Biochemist: What are the two sequences?

Structural biologist: The target is a phytanoyl-CoA dioxygenase family protein from Paenibacillus: MLVKPPERGAAFPMHQDAPYFPHSHHTMLAASVHLDDADDENGCLRVIPGSHKAGVLPHVGKYYLDHREFPISMGTPCPAKIGDVLFFSYLTIHGSNVNRSGRPRRNVLFQYRDAMDLPMADTHFDWGMGLMVCGENPGYFRFGQQYEYSLRPRDHM

The starting design is an 87-residue minibinder: MDSGPSISLGGKDIDDMVAIARFTLKDGRLRGRAYTIEDPEEPLAEFDAQLKPDEAIPAILKAIRKFAKVLLSRDDKKVHAYIEINV

The two are predicted to dock like this:
Amino acid sequence: MLVKPPERGAAFPMHQDAPYFPHSHHTMLAASVHLDDADDENGCLRVIPGSHKAGVLPHVGKYYLDHREFPISMGTPCPAKIGDVLFFSYLTIHGSNVNRSGRPRRNVLFQYRDAMDLPMADTHFDWGMGLMVCGENPGYFRFGQQYEYSLRPRDHM
Amino acid sequence: MDSGPSISLGGKDIDDMVAIARFTLKDGRLRGRAYTIEDPEEPLAEFDAQLKPDEAIPAILKAIRKFAKVLLSRDDKKVHAYIEINV
């Protein structure tokens, strides 16, 4: 769950998700479910529409785009009501301003990808892997090895 | 509306790969509609289900998966998607 607390919820500078979760084909899609109403006062998401077409861009210190090239103000605000779901590509440039309101902004993030878009690094993506939403499981690869993946707690050791 | 248009990267259906889905519940009927940021009037995809009162959460999750499939099914090339939960 992603939380931007009232009155001090920090800005999230413009970035792409791809540097955090390297994958072979860049198909990953985020679905952000709003648990609160969101607007500019409580730090709603801002996106640059079509920015996924730029591919993976250089991030300063591995985390954020250069704020002089990609200030948060450049983004289109995505206001939402509770229950709304914002979808965006893991190549979409996005960020959010500080939460200056007395209201939280809470979101739950789901991530979806093409089954053949293979992870290239060991990250948190191991949790929930192999849960097919449609079609047949083509086999799953991690570190050059194919796995038949299940939701087993054994890997948490 | 029968079904939403196909989604393609750099194609005509969704050029910006950003969408917002909105839900209404009326008379036990859950409707979800997904829109681009730039065209709030014409939905890309729709979800419609008659529910029992306590089944809204499972139905919303199903709609999210269906909308994600529409967004991922570009150029008729998609095999299938995995769910990866980031919590």
């Amino acid at each position: 769950m992603l939380v931007k607390p009232p009155e001090r919820g920090a800005a999230f500078p413009m970035h792409q998700d791809a540097p955090y979760f390297p994958h072979s084909h860049h198909t990953m899609l985020a679905a952000s479910v709003h648990l609160d109403d969101a607007d500019d006062e409580n730090g709603c998401l801002r996106v640059i529409p079509g920015s996924h077409k730029a591919g993976v861009l250089p991030h300063v210190g591995k985390y954020y785009l250069d704020h002089r090239e990609f200030p948060i103000s450049m983004g289109t605000p995505c206001p939402a009501k509770i229950g709304d779901v914002l979808f965006f590509s893991y190549l979409t440039i996005h960020g959010s301003n500080v939460n200056r309101s007395g209201r939280p902004r809470r979101n739950v993030l789901f991530q979806y990808r093409d089954a053949m878009d293979l992870p290239m690094a060991d990250t948190h993506f191991d949790w929930g892997m192999g849960l097919m939403v449609c079609g047949e499981n083509p086999g799953y690869f991690r570190f050059g090895q194919q796995y038949e993946y299940s939701l087993r707690p054994r890997d948490h050791m | 509306m029968d079904s939403g248009p196909s989604i393609s990267l750099g194609g005509k259906d969704i050029d910006d790969m950003v969408a917002i889905a909105r839900f209404t519940l009326k008379d036990g009927r859950l409707r979800g509609r997904a829109y681009t940021i730039e065209d709030p009037e014409e939905p890309l995809a729709e979800f419609d289900a008659q529910l029992k009162p306590d089944e809204a959460i499972p139905a919303i999750l199903k709609a999210i998966r269906k909308f994600a499939k529409v967004l991922l099914s570009r150029d008729d090339k998609k095999v299938h998607a995995y769910i990866e939960i980031n919590v």

All structures and effects on binding here are computed by a model, not measured.

Biochemist: Where does the binder sit?

Structural biologist: Its first strand pairs with the target's strand at Val85 and Phe87, and its fourth runs along target residues 111 to 115 and 131 to 133. Its helix lies against a hydrophobic face that includes the target's Leu29, Phe87, Phe110 and Tyr112.

Biochemist: Trial 1 swaps the binder's isoleucine 64 to methionine. What does the isoleucine touch?

Structural biologist: It packs from the helix against target Val85, Phe87 and Tyr112. The swap is predicted to be neutral. Methionine reaches the target's Val33 and Phe110 but leaves Tyr112, apparently trading one hydrophobic fit for another. The starting design remains the incumbent, our best so far.

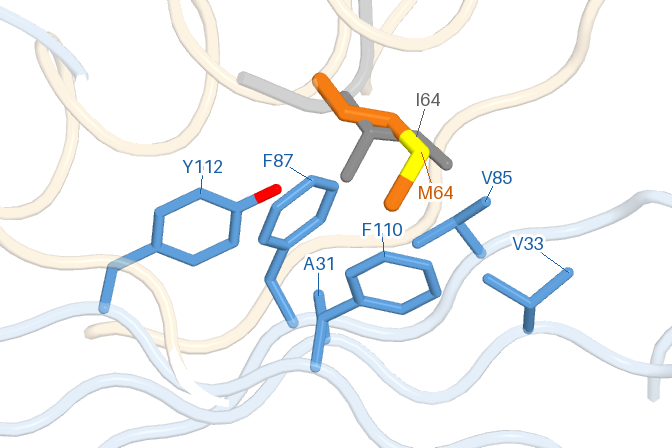
Isoleucine 64 to methionine near target Val85, Phe87, Phe110 and Tyr112, with the old side chain gray, the new one orange and target residues blue. Dashes in these pictures mark polar contacts in a single prediction; the text follows the consensus of the predictions, so the two can differ.

Biochemist: Trial 2 changes aspartate 15 to glutamate, valine 18 to threonine, alanine 19 to valine and arginine 74 to lysine.

Structural biologist: In the first strand, Val18 rests on target Val47 and Ala19 pairs with the target's Phe87 backbone. Loop residues Asp15 and Arg74 only graze the target. Predicted affinity decreases. Val19 adds packing against Phe87, but Thr18 loosens from Val47, and binder Met17 loses its backbone bond to target Ser89. Polar threonine may suit that hydrophobic spot poorly, though no swap is isolated.

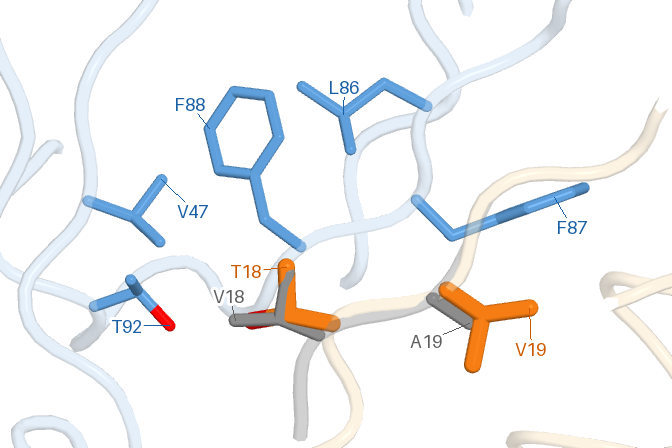
Valine 18 to threonine and alanine 19 to valine near target Val47 and Phe87.

Biochemist: What about trial 3, histidine 80 to valine?

Structural biologist: This fourth-strand histidine bonds to the backbone of target Ala115 and Glu136 and lies against Met132 and Gly135. By the model, the variant is about as likely to bind, so it isn't kept. Valine pairs with target Arg113 instead and touches Ala115, Gly130 and Tyr149, suggesting that this strand can settle in more than one way.

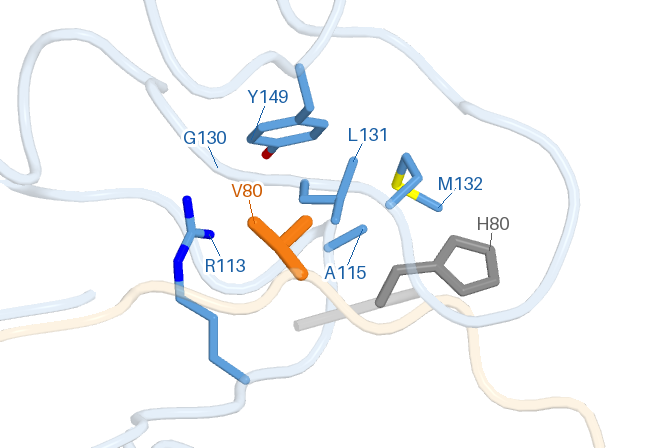
Histidine 80 to valine near target Arg113, Ala115 and Tyr149, with the old binder laid onto the new pose.

Biochemist: Trial 4 combines aspartate 16 to glutamate, isoleucine 64 to glycine and tyrosine 82 to lysine.

Structural biologist: Loop residue Asp16 bonds to target Gly50 and His52, Ile64 sits on the hydrophobic face, and fourth-strand Tyr82 contacts target Arg113, Met132 and Asn137. The set is predicted to be strongly deleterious, and the model cannot place the binder reliably. Glycine could leave a cavity and weaken the helix, while lysine could repel Arg113, but these are guesses.

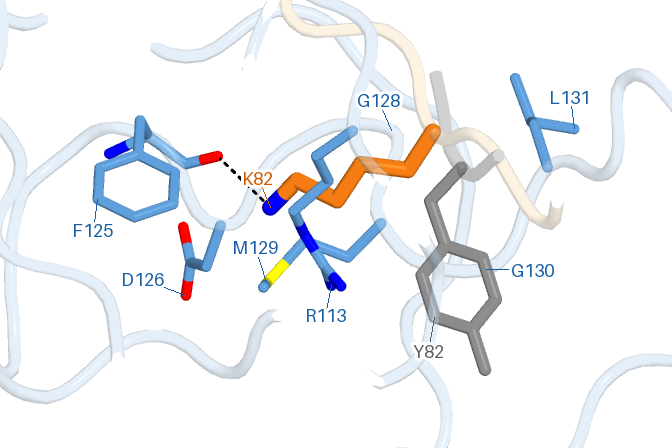
Tyrosine 82 to lysine near target Arg113, Phe125 and Gly130.

Biochemist: Trial 5 takes valine 18 to isoleucine, alanine 68 to phenylalanine and lysine 69 to phenylalanine.

Structural biologist: Val18 meets target Val47, while helix residues Ala68 and Lys69 meet target Tyr112 and Cys134. Predicted affinity decreases sharply. Those contacts survive and Phe68 adds target Leu29, yet binder residues 16 and 17 lose backbone bonds to target Gly50 and Ser89. Perhaps the bulky rings push the binder out of place.

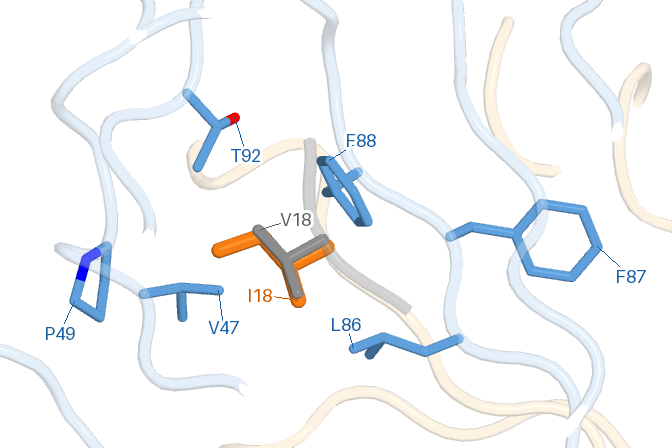
Valine 18 to isoleucine near target Val47, Pro49 and Phe88.

Biochemist: And trial 6, arginine 22 to lysine?

Structural biologist: This first-strand arginine lies against target Asp84 and forms a salt bridge with it. The variant is more likely to bind, by the model, and becomes the incumbent. Lysine keeps the bridge without the packing. Its smaller charged group may fit more easily, though the contacts don't show why it gains.

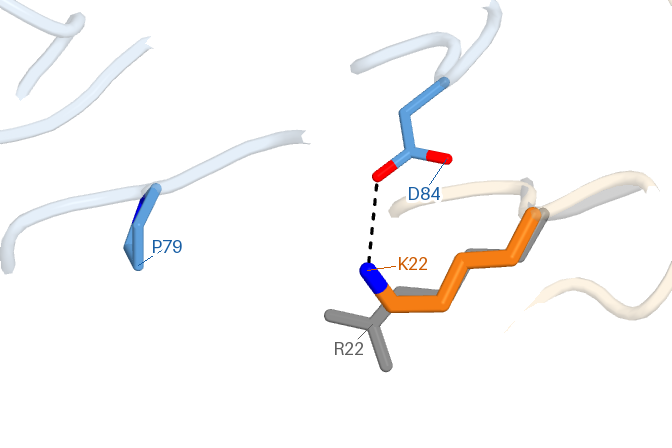
Arginine 22 to lysine beside target Pro79 and Asp84.

Biochemist: Trial 7 moves next door, with phenylalanine 23 to isoleucine.

Structural biologist: Phe23 only brushes target Gly83, Asp84 and Val85. The swap is predicted to be strongly deleterious. Isoleucine brushes the same residues, so the contacts offer no explanation. The ring may support the binder's own fold.

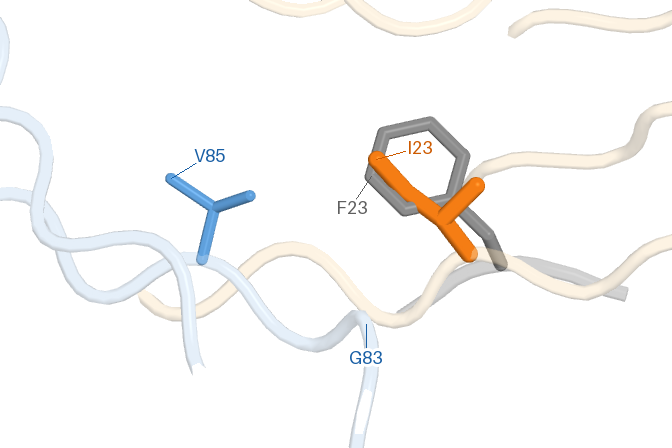
Phenylalanine 23 to isoleucine near target Gly83 and Val85.

Biochemist: Trial 8 has aspartate 15 to asparagine, alanine 21 to serine, lysine 78 to aspartate and glutamate 84 to leucine.

Structural biologist: In this incumbent, Asp15 forms a salt bridge with target Lys53, and strand residue Ala21 pairs with target Val85. In the loops, Lys78 skims target Asp114 and Glu84 has no stable partner. Binding is far less likely, by the model. Asp78 gains backbone bonds to target Ala115 and Glu136, and Leu84 reaches target Phe21, but the Lys53 bridge disappears. That loss, or a polar serine beside Val85, may outweigh the additions.

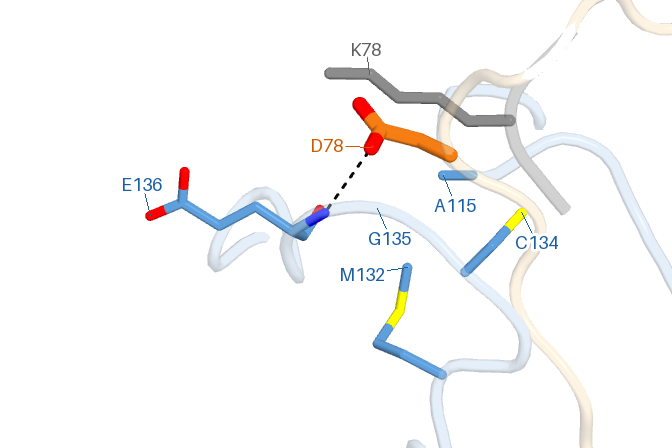
Lysine 78 to aspartate near target Ala115, Gly135 and Glu136.

Biochemist: How does trial 9 fare, with isoleucine 20 to valine, phenylalanine 23 to tyrosine and leucine 61 to phenylalanine?

Structural biologist: First-strand Ile20 packs against target Ala80 and Asp84, Phe23 sits lightly near target Gly83, and helix residue Leu61 meets target Phe110. There is a large decrease in predicted affinity. The binder shifts, and although Tyr23 touches Gly83 and Phe61 keeps Phe110, the shorter Val20 loses its packing. Any of these swaps could be responsible.

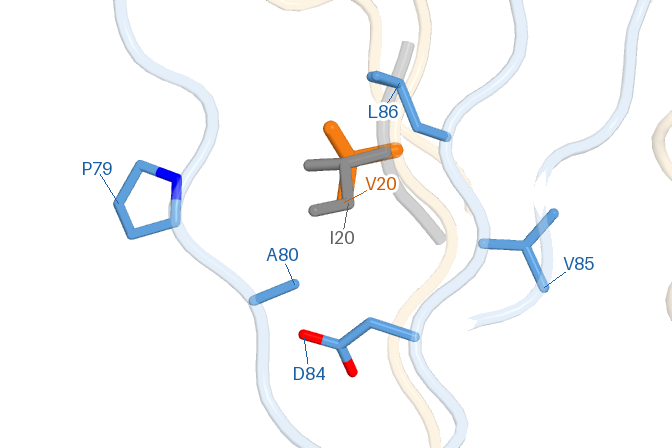
Isoleucine 20 to valine near target Ala80, Asp84 and Leu86.

Biochemist: Trial 10 joins aspartate 15 to asparagine, phenylalanine 23 to valine and glutamate 84 to serine.

Structural biologist: Of the old residues, only Asp15 has a firm partner, target Lys53. Predicted affinity decreases steeply, and no dependable pose emerges. Valine resembles the isoleucine of trial 7, making position 23 a suspect, although removing the charge at 15 could also matter.

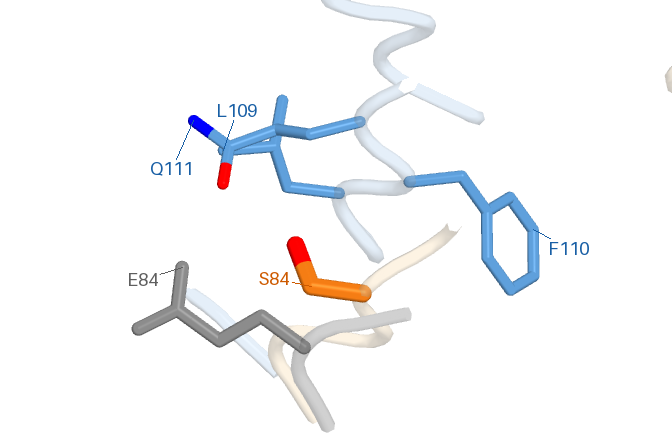
Glutamate 84 to serine near target Leu109, Phe110 and Gln111, with the variant laid onto the earlier design's pose.

Biochemist: In trial 11, it's phenylalanine 23 to tyrosine, arginine 65 to glutamine and alanine 68 to valine.

Structural biologist: Phe23 grazes the target strand, while Arg65 and Ala68 rest on target Val133 and Tyr112. The combination is predicted to be highly deleterious. Tyr23 meets target Val85, Gln65 keeps Val133, and Val68 adds target Leu29 and Phe87, but binder Leu72 comes away from Leu29 and Tyr112. A larger residue at 68 may prop the helix up, though the change at 23 clouds that reading.

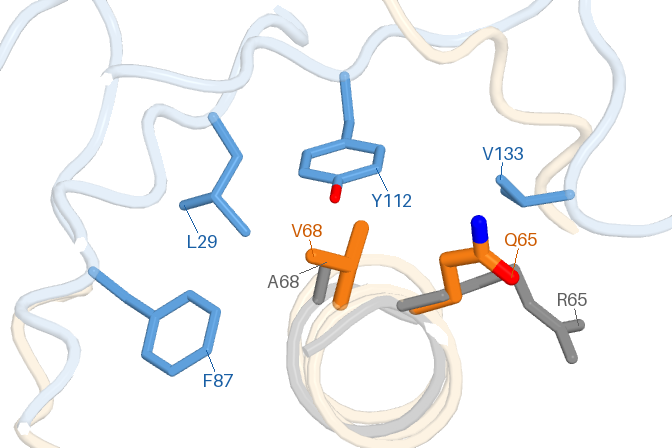
Alanine 68 to valine and arginine 65 to glutamine near target Leu29, Phe87, Tyr112 and Val133.

Biochemist: Trial 12 brings alanine 56 to leucine, lysine 78 to proline and isoleucine 83 to proline.

Structural biologist: Ala56, in the helix, has no lasting target contact. Lys78 skims target Asp114, and fourth-strand Ile83 now only brushes target Gln111, Gly128 and Leu131. Predicted affinity increases, making this the incumbent. Pro78 bonds through its backbone to target Ala115, Pro83 packs against target Gly128 and Leu131, and binder Val79 pairs with target Cys134. Leu56 stays clear of the target. Prolines restrict the backbone and may hold the strand ready to pair, but no single swap can take the credit.

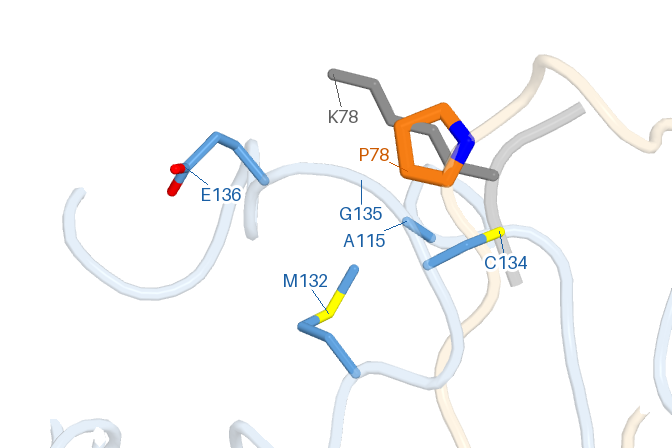
Lysine 78 to proline near target Ala115, Cys134 and Gly135.

Biochemist: What happens in trial 13, alanine 81 to valine?

Structural biologist: Ala81, between the prolines, touches target Tyr112 and pairs with the target's Leu131 backbone. Predicted affinity is essentially unchanged. Valine adds packing against target Leu131 and Val133, while binder Ile85 loses a backbone bond to target Leu109, so the effects may cancel. The incumbent stays.

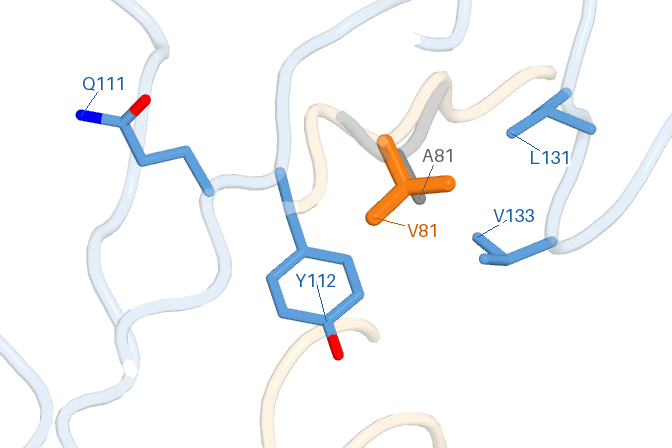
Alanine 81 to valine near target Tyr112, Leu131 and Val133.

Biochemist: Trial 14 swaps valine 18 to leucine, isoleucine 37 to valine and lysine 77 to arginine.

Structural biologist: Val18 sits on target Val47, and loop residues Ile37 and Lys77 make only glancing contact. The set is predicted to be neutral and isn't carried forward. Leu18 extends to target Pro49 and Phe88, and Arg77 forms a salt bridge with target Asp114. However, Val37 loses touch and binder Met17 drops its bond to target Ser89, possibly offsetting those gains.

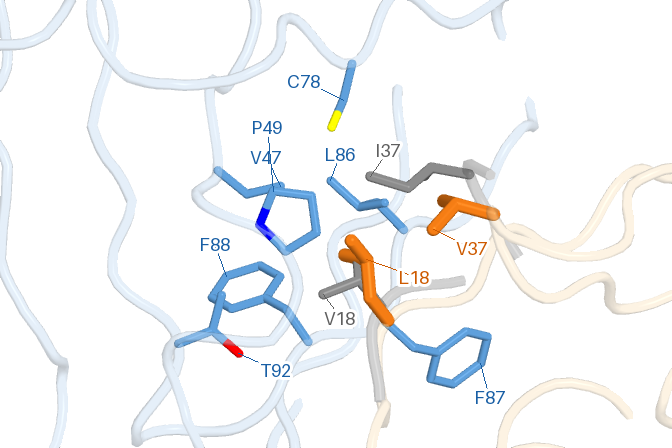
Valine 18 to leucine and isoleucine 37 to valine near target Val47, Pro49 and Phe88.

Biochemist: And glutamate 84 to glycine, in trial 15?

Structural biologist: Here the binder's Glu84 bonds to the backbone of target Met1 and touches target Val108. The model finds binding about equally likely, so the incumbent holds. Glycine just skims target Leu109 and Phe110, which suggests the glutamate side chain is dispensable.

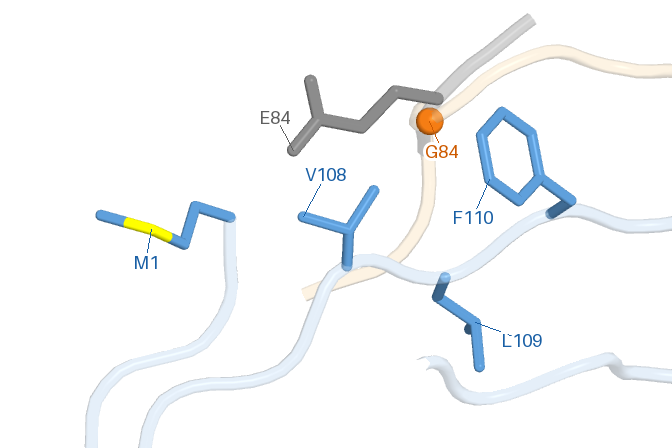
Glutamate 84 to glycine near target Met1, Val108, Leu109 and Phe110.

Biochemist: Trial 16 combines methionine 1 to glutamine, aspartate 16 to serine, tyrosine 82 to serine and glutamate 84 to glycine.

Structural biologist: The binder's Met1 and Asp16 have no persistent partners in this incumbent. Tyr82 contacts target His23, Met28, Gln111, Arg113 and His124, and Glu84 meets target Met1 and Val108. The set is predicted to be beneficial and becomes the incumbent. Ser16 touches target Pro49 and bonds to Gly50 and His52, while Gln1 remains free. Ser82 keeps only its backbone pairing with Gln111, and Gly84 pairs with target Leu109. Smaller side chains may let the backbones approach, but glycine alone is neutral in the model, so the gain seems to need at least one other swap.

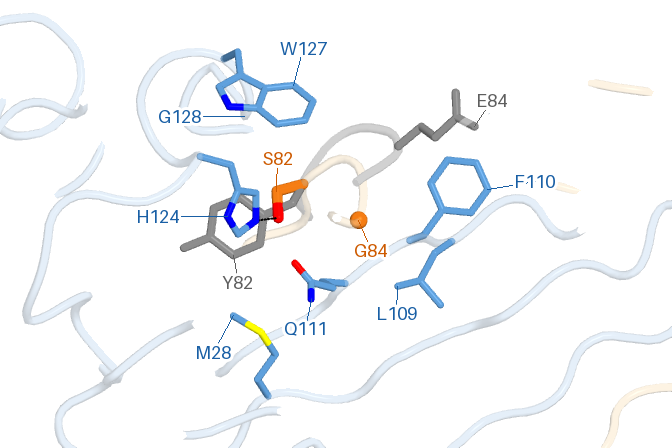
Tyrosine 82 to serine and glutamate 84 to glycine near target Leu109, Gln111 and His124.

Biochemist: Which design is best overall?

Structural biologist: That one, carrying the swaps of trials 6, 12 and 16. Its modelled interface is confident, and it is predicted to be far more likely to bind than the start. Its sequence is: QDSGPSISLGGKDIDSMVAIAKFTLKDGRLRGRAYTIEDPEEPLAEFDAQLKPDELIPAILKAIRKFAKVLLSRDDKPVHASPGINV

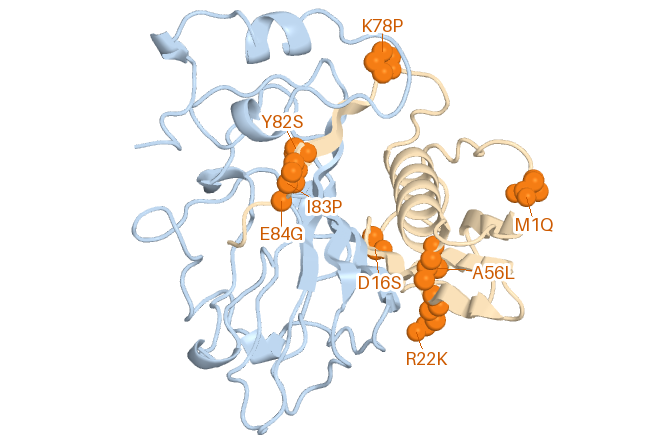
The final complex, with the target pale blue, the binder pale orange and side chains that differ from the start as orange spheres.

Biochemist: So what does this target want from a binder?

Structural biologist: The predictions favor backbone pairing on both sides of a hydrophobic helix face. Binder Ala19 and Ala21 pair with target Phe87 and Val85, and binder residues 78 to 84 pair along target residues 109 to 115 and 131 to 134. Between them, binder Leu61, Ile64, Phe67, Ala68, Leu71 and Leu72 cover target Leu29, Phe87, Phe110 and Tyr112.

In the binder, they favor lysine at 22 facing target Asp84, phenylalanine at 23, and hydrophobic residues at 18, 20 and 64. Prolines at 78 and 83 and small residues at 16, 82 and 84 are favored as parts of combinations, while 80 and 81 tolerate valine. The clearest thing to avoid is isoleucine at 23. Enlarging Ala68 or removing the charge at 15 also looks risky, though neither is tested alone, and extra contacts by themselves do not ensure higher predicted affinity.